Mutating a minibinder against a DUF721 domain-containing protein

The target was a DUF721 domain-containing protein from Bacteroidota.

Target sequence: MEKKKPTKMDKGMIISAIRLGFGEDVYKQYVEKEIAYSILPEILGPMVCRYIAEVKNRDGKLTIKITSGALKSNLIMQKNVLIIKINEKIGSKFVRDIVFL

Starting binder sequence: ERAAARPSARIMLDVVERLAHHVPAPAEGPGLDDEEFERYYRRRFERLYREFEKLIEERVPEEEQEEYRKAIKELKKKQDSLIKAFLKKARKQ

Backbone model:
Amino acid sequence: MEKKKPTKMDKGMIISAIRLGFGEDVYKQYVEKEIAYSILPEILGPMVCRYIAEVKNRDGKLTIKITSGALKSNLIMQKNVLIIKINEKIGSKFVRDIVFL
Amino acid sequence: ERAAARPSARIMLDVVERLAHHVPAPAEGPGLDDEEFERYYRRRFERLYREFEKLIEERVPEEEQEEYRKAIKELKKKQDSLIKAFLKKARKQ
Repeated sequence: MEKKKPTKMDKGMIISAIRLGFGEDVYKQYVEKEIAYSILPEILGPMVCRYIAEVKNRDGKLTIKITSGALKSNLIMQKNVLIIKINEKIGSKFVRDIVFL
Repeated sequence: ERAAARPSARIMLDVVERLAHHVPAPAEGPGLDDEEFERYYRRRFERLYREFEKLIEERVPEEEQEEYRKAIKELKKKQDSLIKAFLKKARKQ
């Protein structure tokens, strides 16, 4: 019999438990806040996040308001990588597209 | 400002506290009286604890499991105050 190798509980697993416990509506609202307050700062760093004015989610389409034109252009070029990194932190394919305003 | 290495159990506590303080009531919540609101969220916390127990048994090394169970005990002690804080926020809006 093969022994199960334990792994640490990560944020994605905790978010999955919230979805199962609190349901889809609460889960979606929670993930939107988590992207804004935790996930984006982890991925982009706090300096870049100073220029993020708003983060909203609409059925997997993430709208991010950027107050710097130069930063907006840079992030548009990185859109697909950013989607992958955000979803890795969430533990699901929650974000399907990002629109920068 | 300075981030120490955080155990996964603290992440669980932080996530649930953010849920209770930053997420608005579900769409059906504004029509509930206070007793119904508290019962609704009490039920949801019970479901969450069941899911956390499953994750602890499946994913957490045996020697670390007590830390996570202590975190669940802390959440249970805070549960009613978190629900009341959530209710207060929902009624202000």

Every structure and binding outcome below was a prediction from a modeled interface, and none was measured.

The first design carried F45H, in the binder's second helix, and its predicted bond with the target was far weaker than that of the parent sequence, meaning the best design so far. Binder F45 had rested against target F22, and with histidine there the binder could not be placed reliably. The smaller, more polar ring was probably a poor partner for a hydrophobic phenyl group. The mutation was dropped.

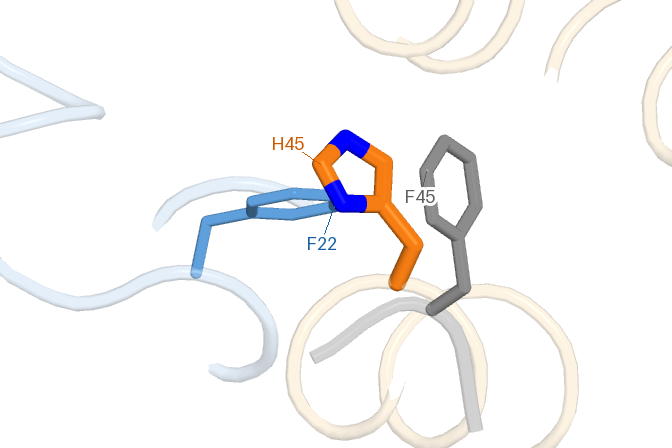
F45H laid onto the parent's pose near target F22, with the old side chain gray, the new one orange and target residues blue. Each close-up shows one of several predicted models, with close polar atoms joined by dashes; only those that persist from model to model count as bonds in the text.

Introducing R59F into the second helix kept the predicted affinity about the same. Binder R59 had touched target M13 and shared a backbone-to-backbone hydrogen bond with target T7. Phenylalanine lost that bond but lay against target P6, K8 and M13. Elsewhere, binder A27 gained a backbone hydrogen bond to target D25, while binder P61 left target P6. Gains and losses apparently balanced, and the parent sequence stayed.

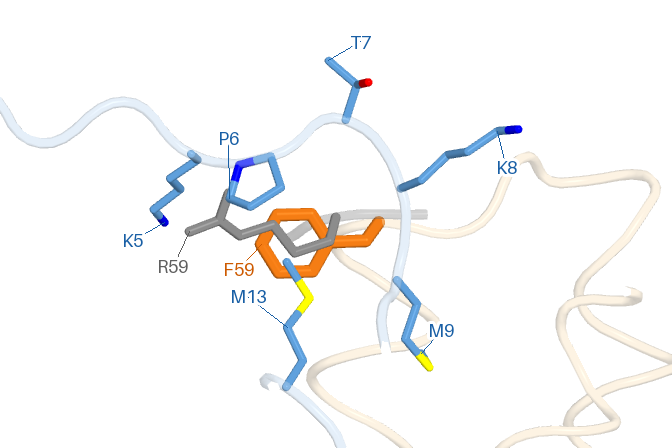
R59F with target P6, T7, K8 and M13 among the surrounding residues.

Following R59N, the binder was expected to hold the target about as tightly as before. Asparagine touched target P6 and M13, while the bond to target T7 and the contact of binder P61 with target P6 again disappeared. Neither a long side chain nor a positive charge seemed necessary here, but the mutation offered no gain and was not kept.

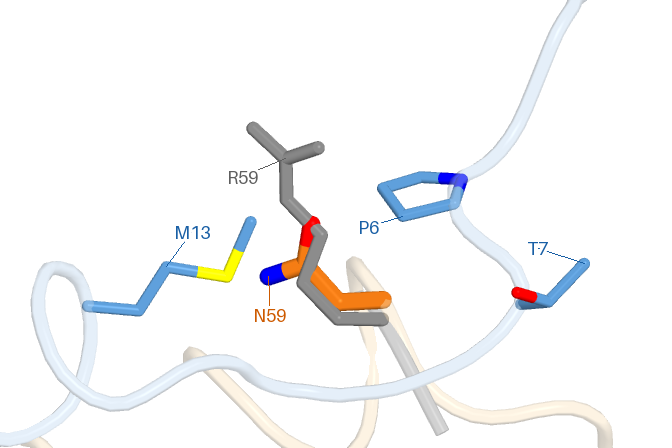
R59N beside target P6, T7 and M13.

For H22W, in the first helix, predicted binding moved in neither direction. Binder H22 had only grazed target K33, whereas tryptophan spread across target Y30, K33, E34 and Y37. However, binder R59 lost its bond to target T7, and binder P61 its contact with target P6. Those losses may have offset the added packing, and histidine was retained.

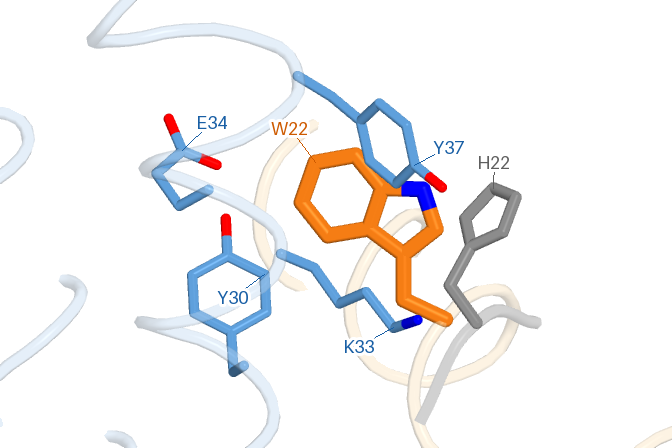
H22W with target Y30, K33, E34 and Y37.

The predicted effect of E51R, in the second helix, was weaker binding. Arginine lay against target A17 and L20, just as glutamate had. The losses were elsewhere: binder S8 no longer packed against target M9, and binder R44 and R59 lost their hydrogen bonds to the backbone of target F22 and T7, respectively. Reversing a charge on an already arginine-rich helix may have shifted how it sat on the target. The design was set aside.

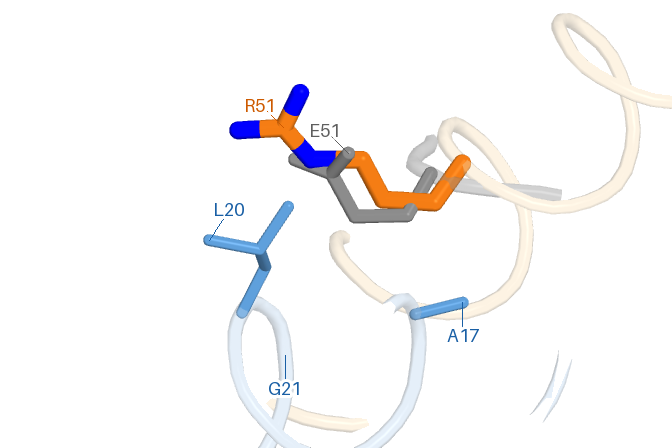
E51R near target A17, L20 and G21.

Following R18I, in the first helix, the binder was predicted to bind far more weakly. Binder R18 had formed a salt bridge with target E34, although it also lay near the like charge of target K11. The isoleucine design gave no trustworthy arrangement of the complex. A branched hydrocarbon cannot pair with a carboxylate, so the result suggested that the salt bridge was worth more than any relief from repulsion. Arginine stayed.

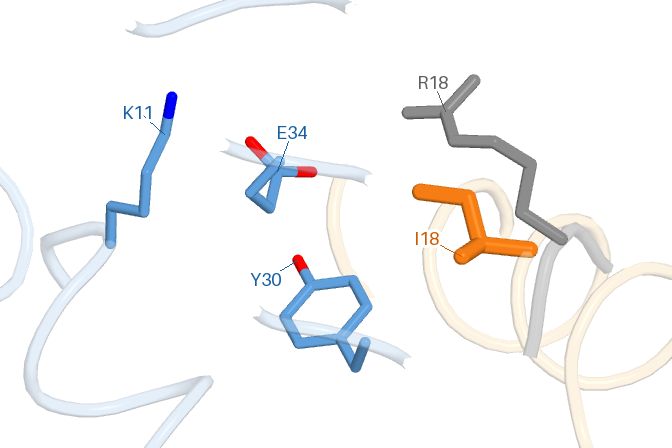
R18I with target K11, Y30 and E34.

In the R44W design, the modeled bond with the target was far weaker than in the parent sequence. From the second helix, binder R44 had both leaned on target F22 and hydrogen-bonded to its backbone. With tryptophan, the binder's position became uncertain. A rigid, bulky ring probably could not reproduce the flexible reach and polar tip of arginine, and the mutation was discarded.

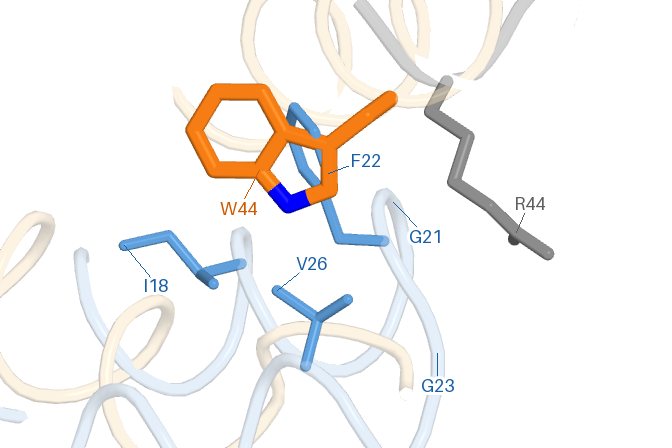
R44W laid onto the parent's pose, with target I18, G21, F22, G23 and V26.

Introducing R59K left the predicted affinity essentially unchanged. Lysine preserved the positive charge and the contact with target M13, but not the backbone bond to target T7. As with phenylalanine and asparagine, losing that bond appeared to cost little. The parent sequence was kept.

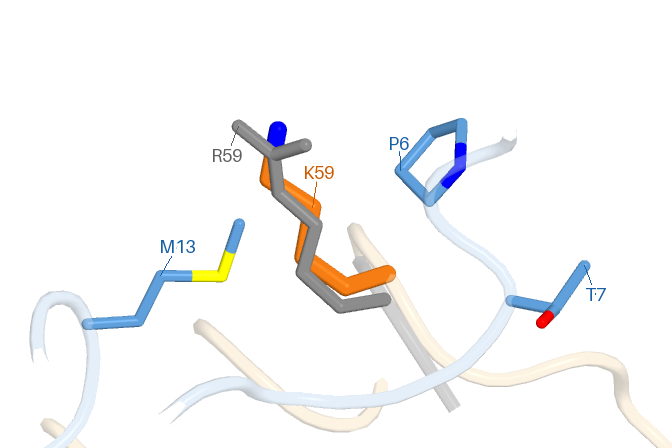
R59K beside target P6, T7 and M13.

Following P61F, in the loop between the second and third helices, the binder was expected to bind about as tightly as the parent sequence. Proline had sat against target P6, while phenylalanine merely brushed target P6 and T7. This contact therefore seemed to contribute little, and the mutation was not carried forward.

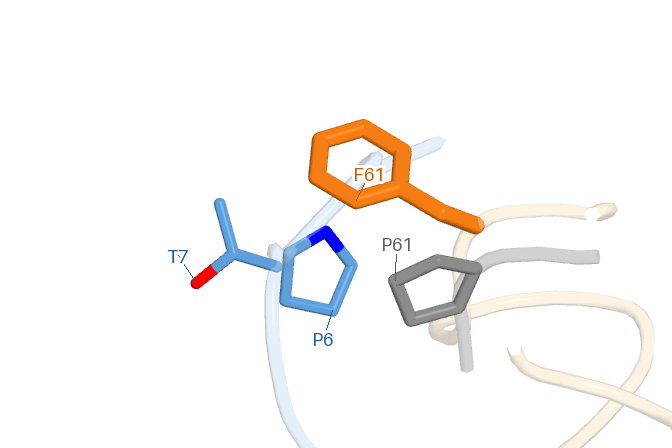
P61F near target P6 and T7.

For E58N, in the second helix, predicted binding showed no clear shift. Binder E58 had been only marginally in touch with target K4, and asparagine made no lasting contact with the target. The opposite charges of glutamate and lysine had probably never formed a useful pair. The parent sequence stood.

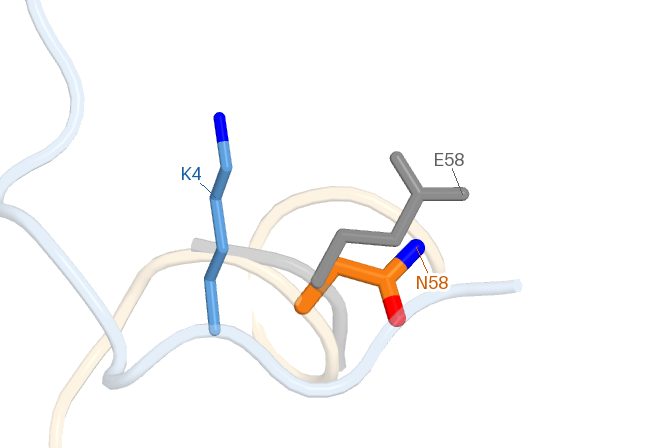
E58N with target K4.

The computed effect of F52Q, also in the second helix, was much weaker binding. Binder F52 had covered target I14 and A17, and the glutamine design had no dependable binding position. An amide is costly to bury without hydrogen-bonding partners, and these nonpolar side chains offered none, which plausibly explained the loss. The mutation was rejected.

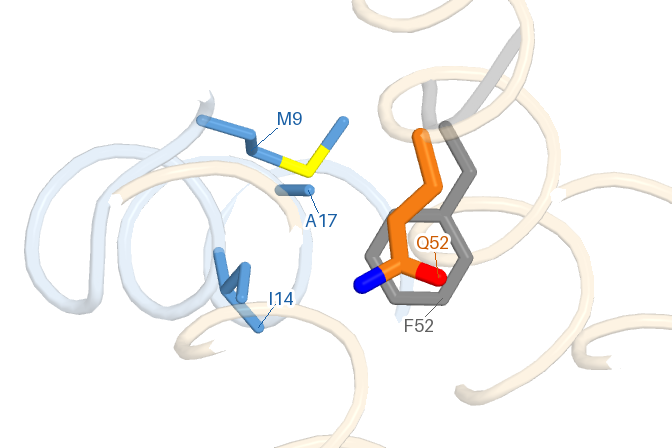
F52Q laid onto the parent's pose, with target M9, I14 and A17.

Following S8F, in the first helix, the binder was predicted to bind more weakly. Serine had touched target M9 and hydrogen-bonded to its backbone. Phenylalanine still touched that methionine and also reached target I14, but could not make the bond. Either the missing hydroxyl or the added bulk may have outweighed the new packing, and serine was retained.

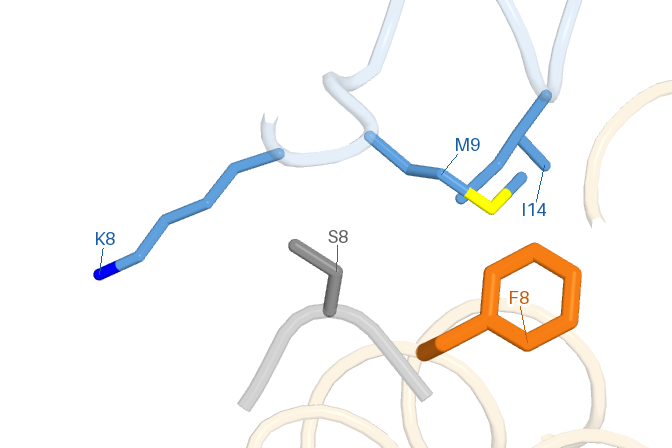
S8F near target K8, M9 and I14.

In the L48P design, the predicted bond with the target was far weaker. Binder L48, in the middle of the second helix, had nestled among target A17, I18 and F22, and no reliable complex emerged with proline. Proline lacks both the reach of leucine and the backbone amide hydrogen that a helix uses, so lost packing and a distorted helix could each have contributed. Leucine stayed.

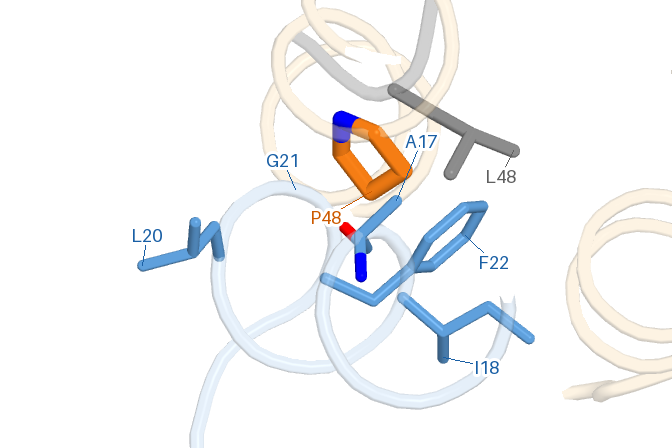
L48P laid onto the parent's pose, with target A17, I18, L20, G21 and F22.

Introducing R59P greatly lowered the predicted affinity. Where arginine had met target T7 and M13, proline left the binder without a well-defined placement. Phenylalanine, asparagine and lysine had all been tolerated, so losing arginine was an unlikely cause. More probably, proline disturbed the backbone near the end of the second helix. The design was dropped.

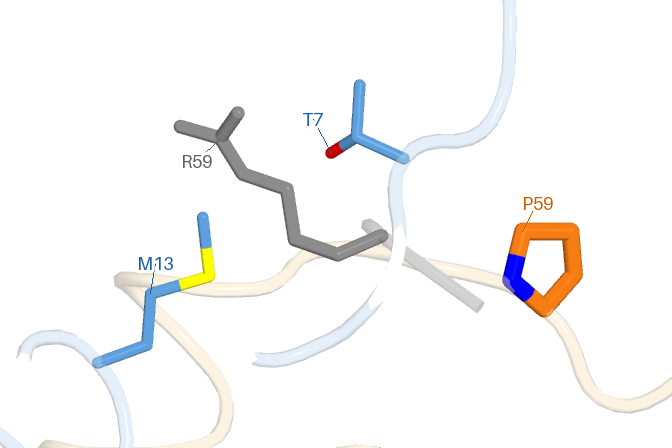
R59P laid onto the parent's pose, with target T7 and M13.

Following E58L, the binder was expected to hold the target about as tightly as before. Like asparagine, leucine gave up the faint contact with target K4 and found no steady replacement. Acidic, neutral polar and hydrophobic residues had now fared alike, as would suit a position on the fringe of the interface. The parent sequence was unchanged.

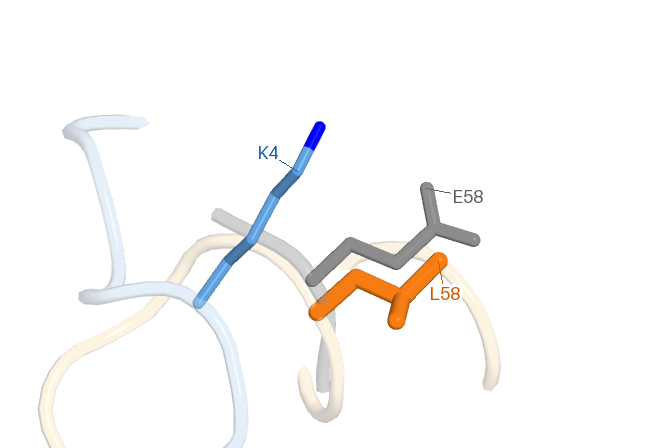
E58L with target K4.

For F52L, the direction of predicted binding was upward. Leucine kept the contact with target A17 but no longer reached target I14. Binder R18 gained packing against target Y37, while binder S8 lost its hydrogen bond and packing with target M9, and binder I11 left target I14. These contacts did not readily explain the gain. Taken with F52Q, the result suggested that the position needed a hydrophobic residue, and that a smaller one might let the helices settle differently. This design became the parent sequence.

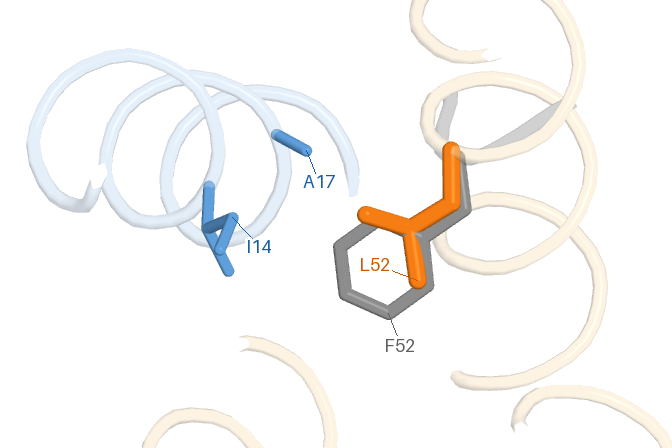
F52L beside target I14 and A17.

The predicted effect of R59H, added on top of F52L, was stronger binding. In the new parent sequence, binder R59 had touched only target M13. Histidine kept that contact and engaged target T7 through both a backbone-to-backbone hydrogen bond and a further hydrogen bond. Binder M12 also gained contact with target M9, and binder P24 with target K33. The compact ring, able to donate or accept a hydrogen bond, may have suited the threonine. The other replacements here had been tested only alongside binder F52, so any dependence on F52L remained open. The design with both mutations became the parent sequence.

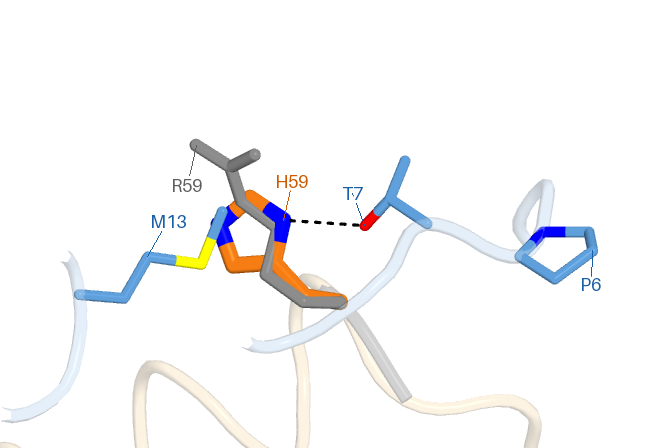
R59H with target P6, T7 and M13.

Following V15S, in the first helix, the binder was predicted to bind more weakly. Valine had packed against target I14 and Y30, with a backbone hydrogen bond to the tyrosine. Serine hydrogen-bonded to target Y30 but lost the packing, and binder H22 lost its contacts with target Y30 and K33 and its hydrogen bond to target E34. New contacts of binder L19, V23 and P26 with target I18, Y30 and V26, respectively, apparently did not compensate. The site seemed to prefer a nonpolar side chain, and valine was kept.

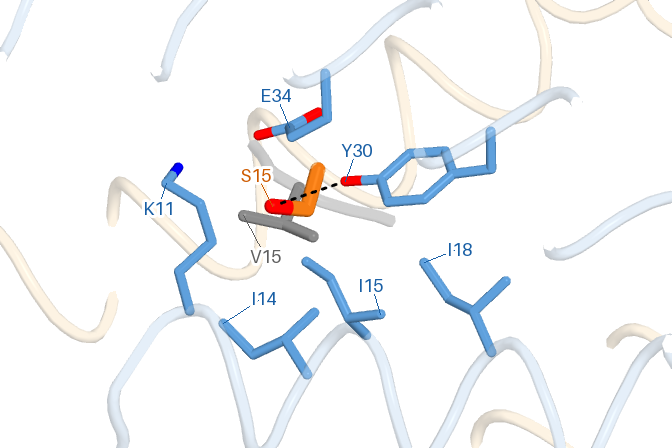
V15S with target K11, I14, I15, I18, Y30 and E34.

The best design overall carried F52L and R59H. Its interface was modeled with confidence, and its predicted binding was far better than that of the starting binder.

Final binder sequence: ERAAARPSARIMLDVVERLAHHVPAPAEGPGLDDEEFERYYRRRFERLYRELEKLIEEHVPEEEQEEYRKAIKELKKKQDSLIKAFLKKARKQ

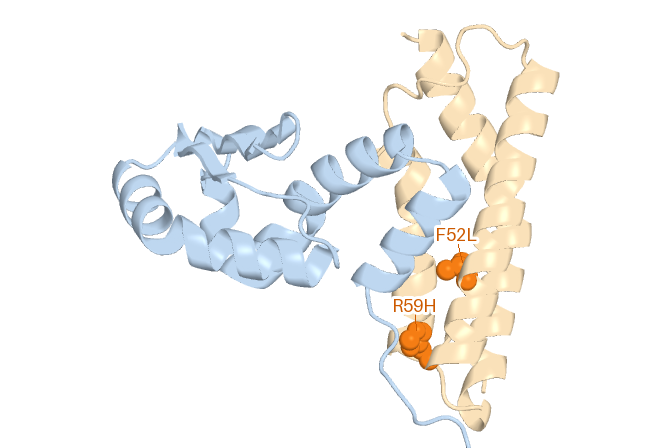
The whole final complex, with the target pale blue, the binder pale orange and the side chains changed by F52L and R59H as orange spheres.

The predictions favored a binder that covered the target's hydrophobic helical surface, around I14, A17, I18, F22 and Y30, with nonpolar side chains. On the binder, that meant valine at 15, phenylalanine at 45 and leucine at 48, with leucine preferred over phenylalanine at 52. Binder M12, L19, Y41 and L55 also packed against the target in the final model, although none was tested by mutation.

Around that core, the predictions favored specific polar partners: binder R18 for the salt bridge with target E34, binder R44 beside target G21 and F22, and binder H59 for hydrogen bonds to target T7. The replacements tried at binder positions 22, 58 and 61 made little difference, even when they added contacts. The changes to avoid, as modeled, were polar residues at binder positions 15, 45 and 52, bulky aromatics at 8 and 44, loss of the arginine at 18, charge reversal at 51, and proline in the second helix.